Designing a minibinder for a plant cupin domain

An exposed sheet poses an awkward chemical problem: a binder has to cover its oily side chains without stranding the polar backbone groups along its edge. The site here, on an (S)-ureidoglycine aminohydrolase cupin domain-containing protein from flowering plants, is mostly strands, with tryptophan, phenylalanine and tyrosine set among lysines and prolines. The binder is a helical protein of 63 residues. All structures and binding effects described here are computed, and none has been checked by experiment.

Target sequence: MAMEIEEKMGIKIQSNPPESKLTQLGVRTWPKWGCPPSKFPWTYSAKETCYLLKGKVKVYPDGHNEFVEFGAGDLVEFPKGMSCTWDVSETVDKHYNFE

Starting binder sequence: QQQEEQEEADREAARQFITAARATKEQGGDVRAFIEYQREIWEESGSPILMRAVEDAVREFLQ

Folding the sequences together gives this model.
């Protein structure tokens, strides 16, 4: 069952979206990106939408002590202009699109 | 315009890759495995921007 879209600190997450939505967006035709467990800073100069095939990630937006967690099966959208830290605990394999 | 948007997307992905590669090396991780994994994915893309980032990473982190 697809989860409703949740939004926390500007990050939108939909767990297990229906395949029809992935097809409508063209997600599986987007380029792929991956990384091993690691922790690194990031600033979004463009909005990113990504769909994780594998992984477990905590993103800590700057200025907050809280995180947003996501992983395999999640469709995630990050707003342009956000600065954060990615804390990857399981190897990521995702489709991504920057706008 | 569509080509320009794609090139911007590639530059953003390339920047994230370099950032993650640097962090991987600094944290004692297997940066060679990381770079080779990403190279295999991006070789099929046909994007000179993405492949230049791979070459830059090899030069910076594996030499």
């Amino acid at each position: 069952m697809a989860m409703e879209i949740e939004e926390k600190m500007g990050i939108k997450i939909q767990s297990n979206p229906p395949e029809s939505k992935l097809t409508q967006l063209g997600v599986r035709t987007w380029p792929k990106w991956g990384c091993p467990p690691s922790k690194f800073p990031w600033t979004y100069s463009a909005k990113e939408t990504c769909y994780l095939l594998k992984g477990k990630v905590k993103v800590y937006p700057d200025g907050h002590n809280e995180f947003v967690e996501f992983g395999a099966g999640d469709l995630v959208e990050f707003p342009k202009g956000m600065s954060c830290t990615w804390d990857v605990s399981e190897t990521v394999d995702k489709h991504y699109n920057f706008e | 315009q569509q080509q320009e948007e794609q090139e911007e997307a590639d530059r953003e992905a390339a920047r994230q890759f370099i950032t993650a590669a640097r962090a991987t090396k600094e944290q004692g991780g297997d940066v060679r495995a990381f770079i080779e994994y990403q190279r295999e994915i991006w070789e099929e893309s046909g994007s000179p921007i993405l492949m230049r980032a791979v070459e830059d990473a090899v030069r910076e982190f594996l030499q």

Each step mutates the template, meaning the best design so far, and is compared with it. Residues belong to the binder unless identified as the target's.

Q: What does A20->R do in the first helix?

A: Computed binding goes down, and the template is kept. A20 rests against target F40, whereas the arginine variant has no reliably modeled placement. A long, charged side chain probably fits poorly where a methyl group meets an aromatic ring.

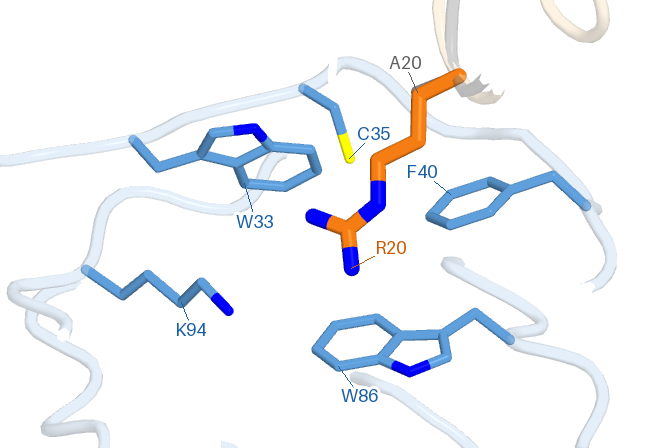
A20->R laid onto the template's pose near target W33, C35, F40, W86 and K94, with the old side chain gray, the new one orange and the target's residues blue. In every panel, a dashed line is a polar contact in that particular model; only those that persist from model to model count as bonds in the text.

Q: How does Q16->Y, one helical turn away, compare?

A: Predicted binding is about the same, so Q16 stays. Glutamine lies against target W33 and W42. Tyrosine keeps these, reaches target F40, W86 and F98, and hydrogen bonds to target K94. Meanwhile binder W42 loses its packing on target W33, which may offset the added contact.

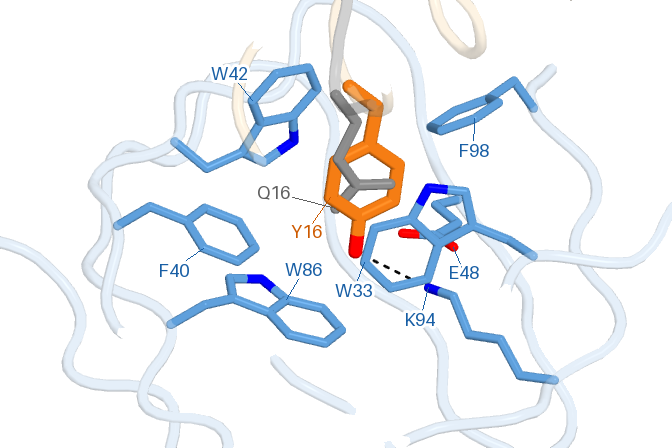
Q16->Y among target W33, F40, W42, W86, K94 and F98.

Q: What happens with A20->Y?

A: The result is a predicted loss, and alanine is retained. In place of the A20 contact with target F40, there is no dependable bound arrangement. Since an aromatic ring and arginine both fare poorly, the likely problem is lack of room.

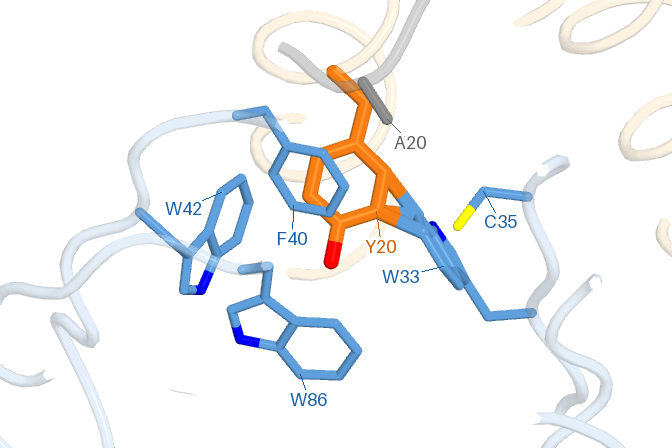
A20->Y near target W33, C35, F40, W42 and W86.

Q: What is the effect of E12->M in the first helix?

A: Computed binding holds level, leaving the template as it is. E12 touches target W42 and F98 and hydrogen bonds to target S45. Methionine gives up that bond and the tryptophan contact but lies against target S45, A46 and F98, apparently an even trade.

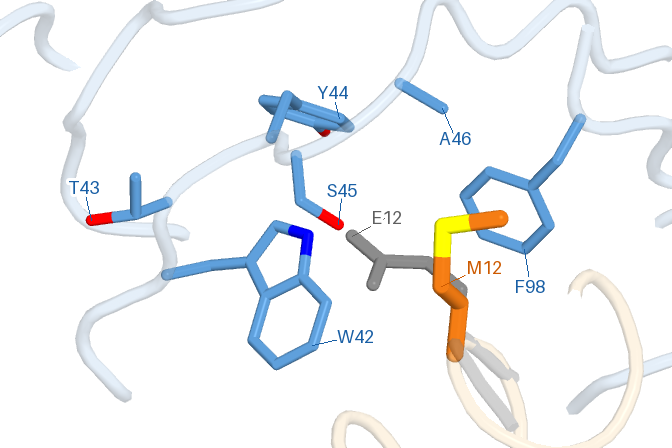
E12->M beside target W42, S45, A46 and F98.

Q: How does the pair F17->G/G29->E fare?

A: Computed binding goes up, and both mutations enter the template. Position 17, in the first helix, only grazes target W33 before and after, and loop position 29 has no lasting target contact. The differences lie elsewhere: D10 hydrogen bonds to target Y96, the A13 backbone bonds to target W33, and Q16 reaches target F40, while Q27 loses its packing on target K39. The helix may settle differently, but neither mutation can be credited alone.

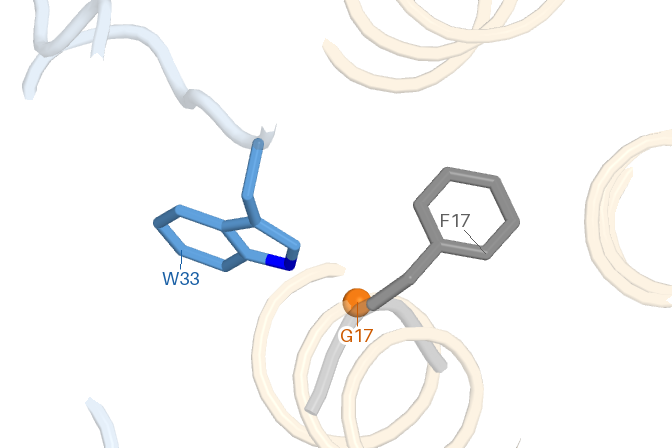
F17->G near target W33.

Q: What does L50->R bring to the third helix?

A: The predicted effect is negative, so leucine remains. L50 only brushes target Y96, and arginine forms a hydrogen bond to it. However, D10 loses its own bond to that tyrosine, and binder W42 loses its bond to the target K32 backbone. The new interaction seems to come at the expense of existing ones.

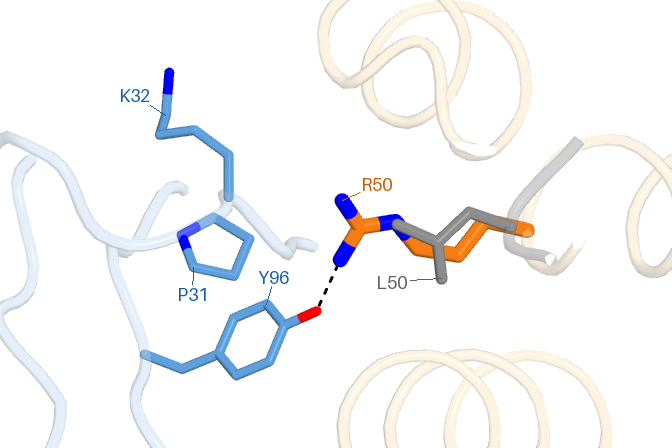
L50->R near target P31, K32 and Y96.

Q: What follows from Q38->M in the second helix?

A: Predicted binding is essentially unchanged, and the mutation is not kept. Q38 hydrogen bonds to the backbone of target G34, which methionine scarcely touches. T19 gains contact with target F40, and binder S45 replaces binder W42 in bonding to the target K32 backbone. The glutamine's bond appears dispensable here.

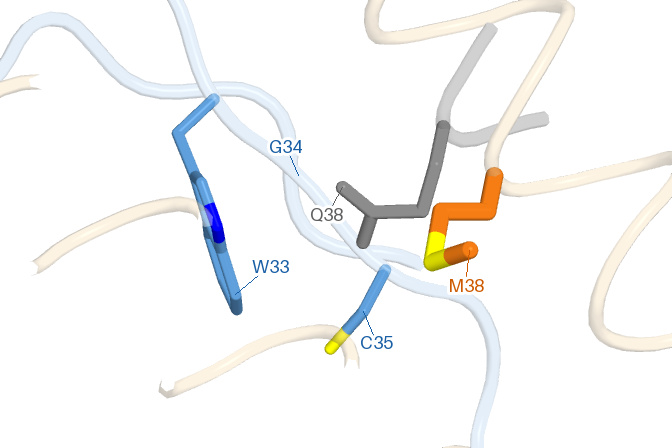
Q38->M next to target W33, G34 and C35.

Q: What about F34->I, earlier in that helix?

A: This gives a large predicted gain and becomes the template. Phenylalanine lies on target C35 and P36, isoleucine on P36 alone. T19 picks up target F40, while the D10 bond to target Y96 and the I41 contact with target K32 disappear. A compact aliphatic group may sit better on the proline ring, though the contacts do not explain the size of the gain.

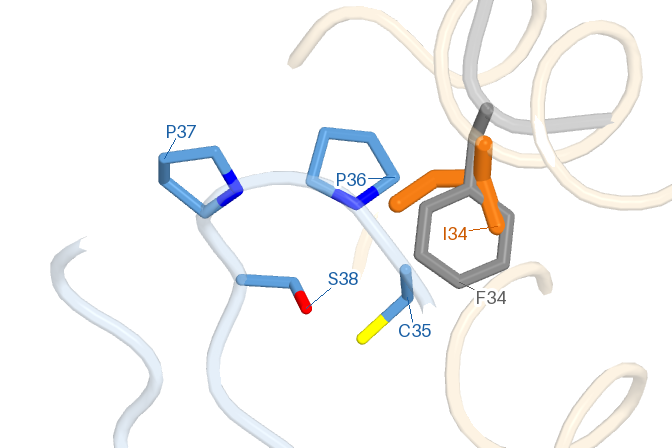
F34->I beside target C35, P36, P37 and S38.

Q: What does Q16->W/Y37->F do across the first two helices?

A: Predicted binding is much weaker, and neither mutation is kept. Tryptophan reaches target Y44, E48, W86 and K94 but leaves target F40, and the A13 backbone loses its bond to target W33. F37 preserves the tyrosine's packing on target G34, C35, P36 and T91, but has no hydroxyl to bond to the target V92 backbone. Either crowding or the missing hydroxyl could be responsible.

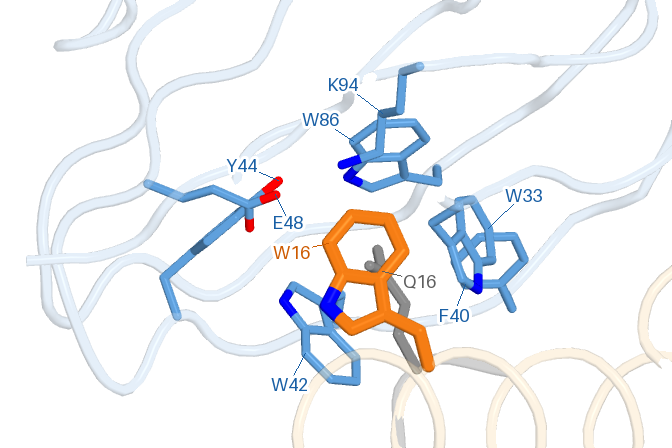
Q16->W among target W33, F40, W42, Y44, E48, W86 and K94.

Q: How does E12->K/T19->W/Y37->M turn out?

A: Computed binding goes down sharply, with no trustworthy model of the complex, and the template stands. The mutations reverse the charge beside target S45, add bulk where T19 meets target F40, P41 and W42, and remove the Y37 ring and hydroxyl. Their separate costs are unknown.

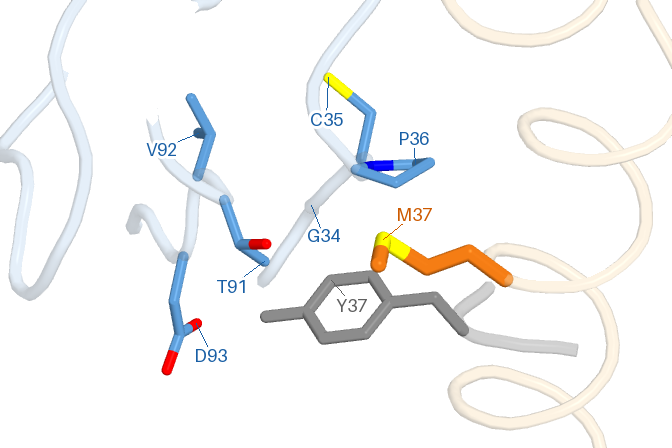
Y37->M near target G34, C35, P36, T91 and V92.

Q: What comes of W42->F in the binder's second helix?

A: The mutation is computed to be favorable and is carried forward. Tryptophan touches target W33 and hydrogen bonds to the target K32 backbone, and phenylalanine keeps only the packing. D10 regains target Y96, I41 regains target K32, and E12 adds a bond to the target S45 backbone. The smaller ring plausibly lets these other residues settle closer.

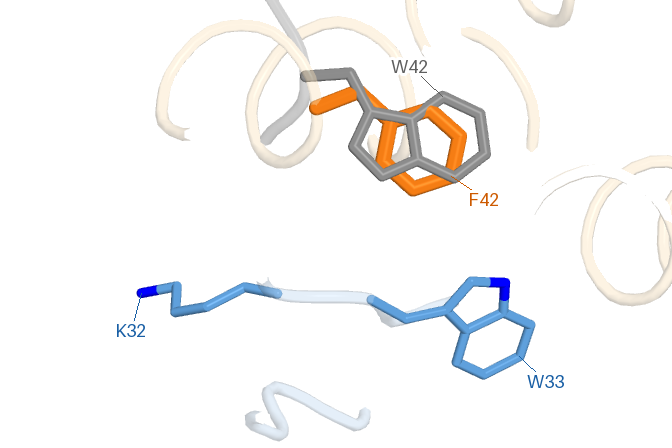
Binder W42->F beside target K32 and W33.

Q: How does the template respond to Q38->I?

A: There is a large predicted loss, so Q38 stays. The hydrogen bond to the target G34 backbone gives way to a faint touch. Also gone are the D10 bond to target Y96, the I41 contact with target D93 and the E44 salt bridge to target K32. Methionine drops the same G34 bond harmlessly in an earlier template, so isoleucine's branching close to the backbone may be the trouble.

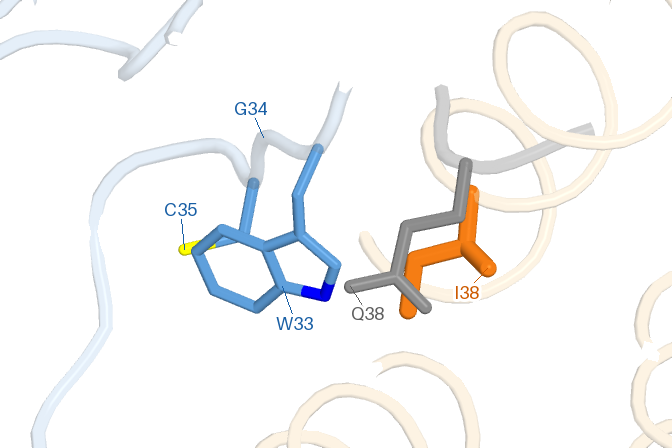
Q38->I next to target W33, G34 and C35.

Q: What is the result of E12->D/A20->D/Y37->P?

A: The predicted effect is strongly negative, no convincing bound pose emerges, and all three are discarded. Aspartate shortens the reach toward target S45 at position 12 and puts a charge against target F40 at position 20. Proline removes the tyrosine ring and may distort the second helix. Any of these could contribute.

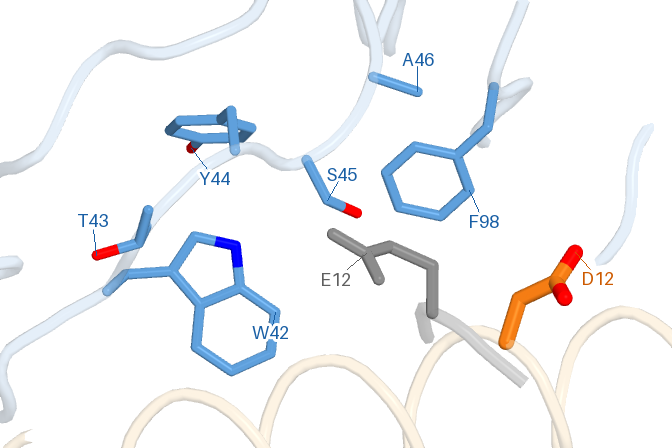
E12->D near target W42, S45, A46 and F98.

Q: What does E4->Q do near the binder's amino terminus?

A: Computed binding hardly moves, and the template is unchanged. Neither side chain makes sustained contact with the target, which is consistent with this charge mattering little.

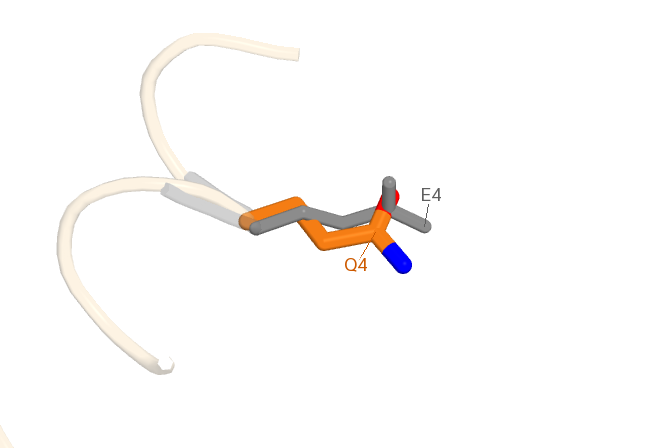
E4->Q, with no target residue close enough to be drawn.

Q: How does A13->I play out in the first helix?

A: It is computed to be highly unfavorable, and alanine is kept. A13 lies against target Y96 while its backbone bonds to target W33. Isoleucine touches target W33, Y96 and F98 but loses that bond. A9 also leaves target F98, D10 leaves target Y96, and I41 leaves target D93. The extra bulk probably props the helix away from the sheet.

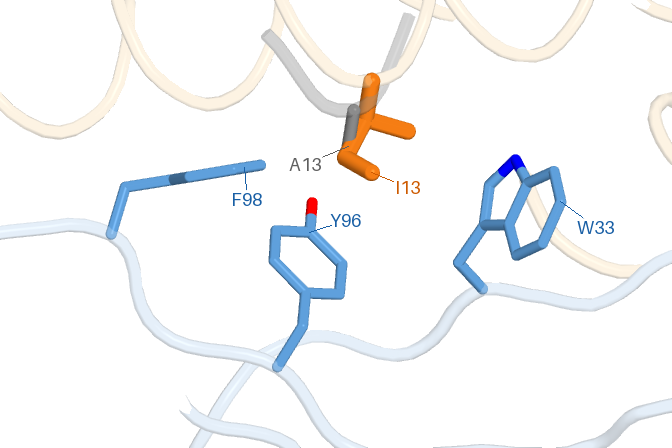
A13->I among target W33, Y96 and F98.

Q: What happens with Q16->T/I34->Y?

A: Predicted binding is far weaker, the binder's placement becomes uncertain, and the pair is dropped. Threonine may be too short to span target W33, F40 and W42 as Q16 does, while tyrosine returns a large ring to the position facing target P36. This step cannot separate the two effects.

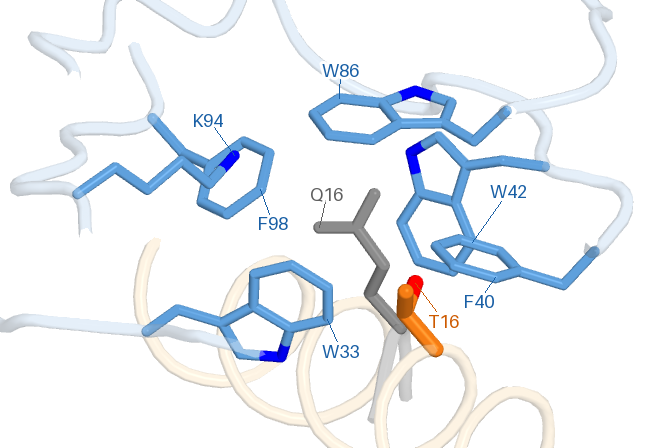
Q16->T near target W33, F40, W42, W86 and K94.

Q: And Q16->Y/A33->Q?

A: Computed binding goes down steeply, so the template stays. Y16 retains the glutamine's aromatic neighbors and hydrogen bonds to target W42 and E48, while Q33 presses on target P36, which alanine only skims. Q38 gains a bond to target W33, but A9 loses target F98, D10 loses target Y96, and E12 loses the target S45 backbone, suggesting a displaced first helix. Q16->Y alone is neutral in the starting design, so the cause could be A33->Q, the combination or the altered template.

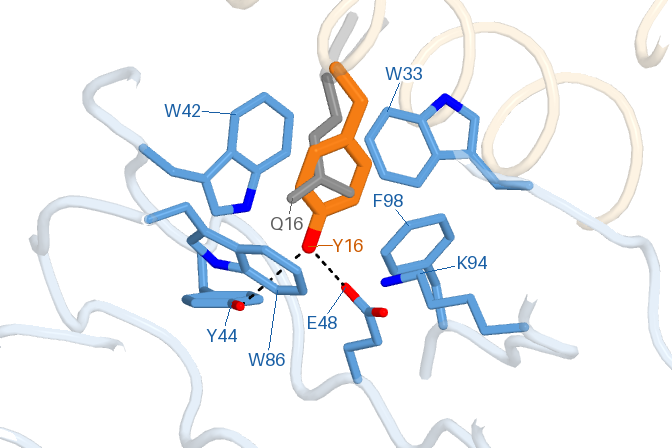
Q16->Y among target W33, W42, Y44, E48, W86 and K94.

Q: What does E4->Q/E8->R/I34->L do?

A: Predicted binding is stronger, and all three mutations join the template. Positions 4 and 8 have no steady contact with the target in either form, and leucine rests on target P36 as isoleucine does. E4->Q alone is neutral, which points toward the other mutations or their combination, but the contacts do not explain the gain.

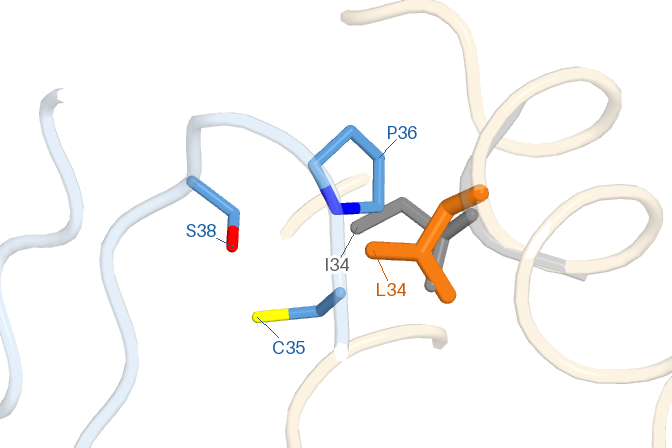
I34->L beside target C35, P36 and S38.

That design is the best overall. It carries E4->Q/E8->R/F17->G/G29->E/F34->L/W42->F, has a confidently modeled interface, and is predicted to bind far more strongly than the starting design.

Final binder sequence: QQQQEQERADREAARQGITAARATKEQGEDVRALIEYQREIFEESGSPILMRAVEDAVREFLQ

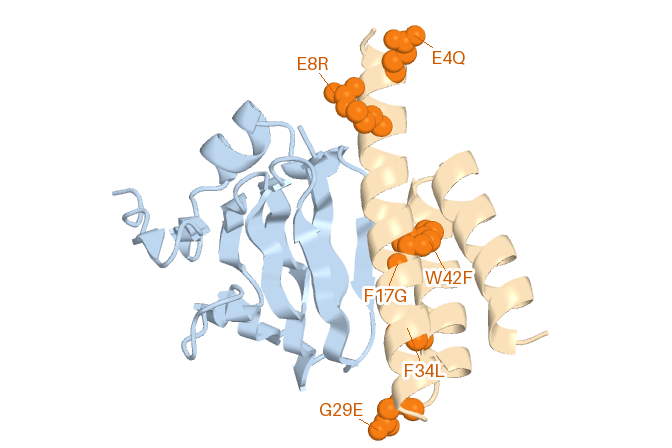
The whole final complex, with the target pale blue, the binder pale orange and the side chains that differ from the start as orange spheres.

For this target, the predictions favor a first helix that lies close to the aromatic surface, with small side chains at position 13 against target Y96 and position 20 against target F40. Between them, Q16 spans target W33, F40 and W42, and T19 covers target F40, P41 and W42. D10 and E12 supply hydrogen bonds to target Y96 and S45, although methionine is tolerated at position 12.

On the second helix, the predictions favor an aliphatic residue, isoleucine or leucine, at position 34 against target P36, and phenylalanine over tryptophan at position 42 against target W33. I41 and E44 engage target K32. Y37, which bonds to the target V92 backbone, is worth preserving, though it is only ever replaced alongside other mutations. Position 38 accepts the unbranched glutamine or methionine.

The models argue against bulk at positions 13 and 20, isoleucine at 38 and arginine at 50. A mutation that adds contacts of its own is not expected to help if it unseats those around it.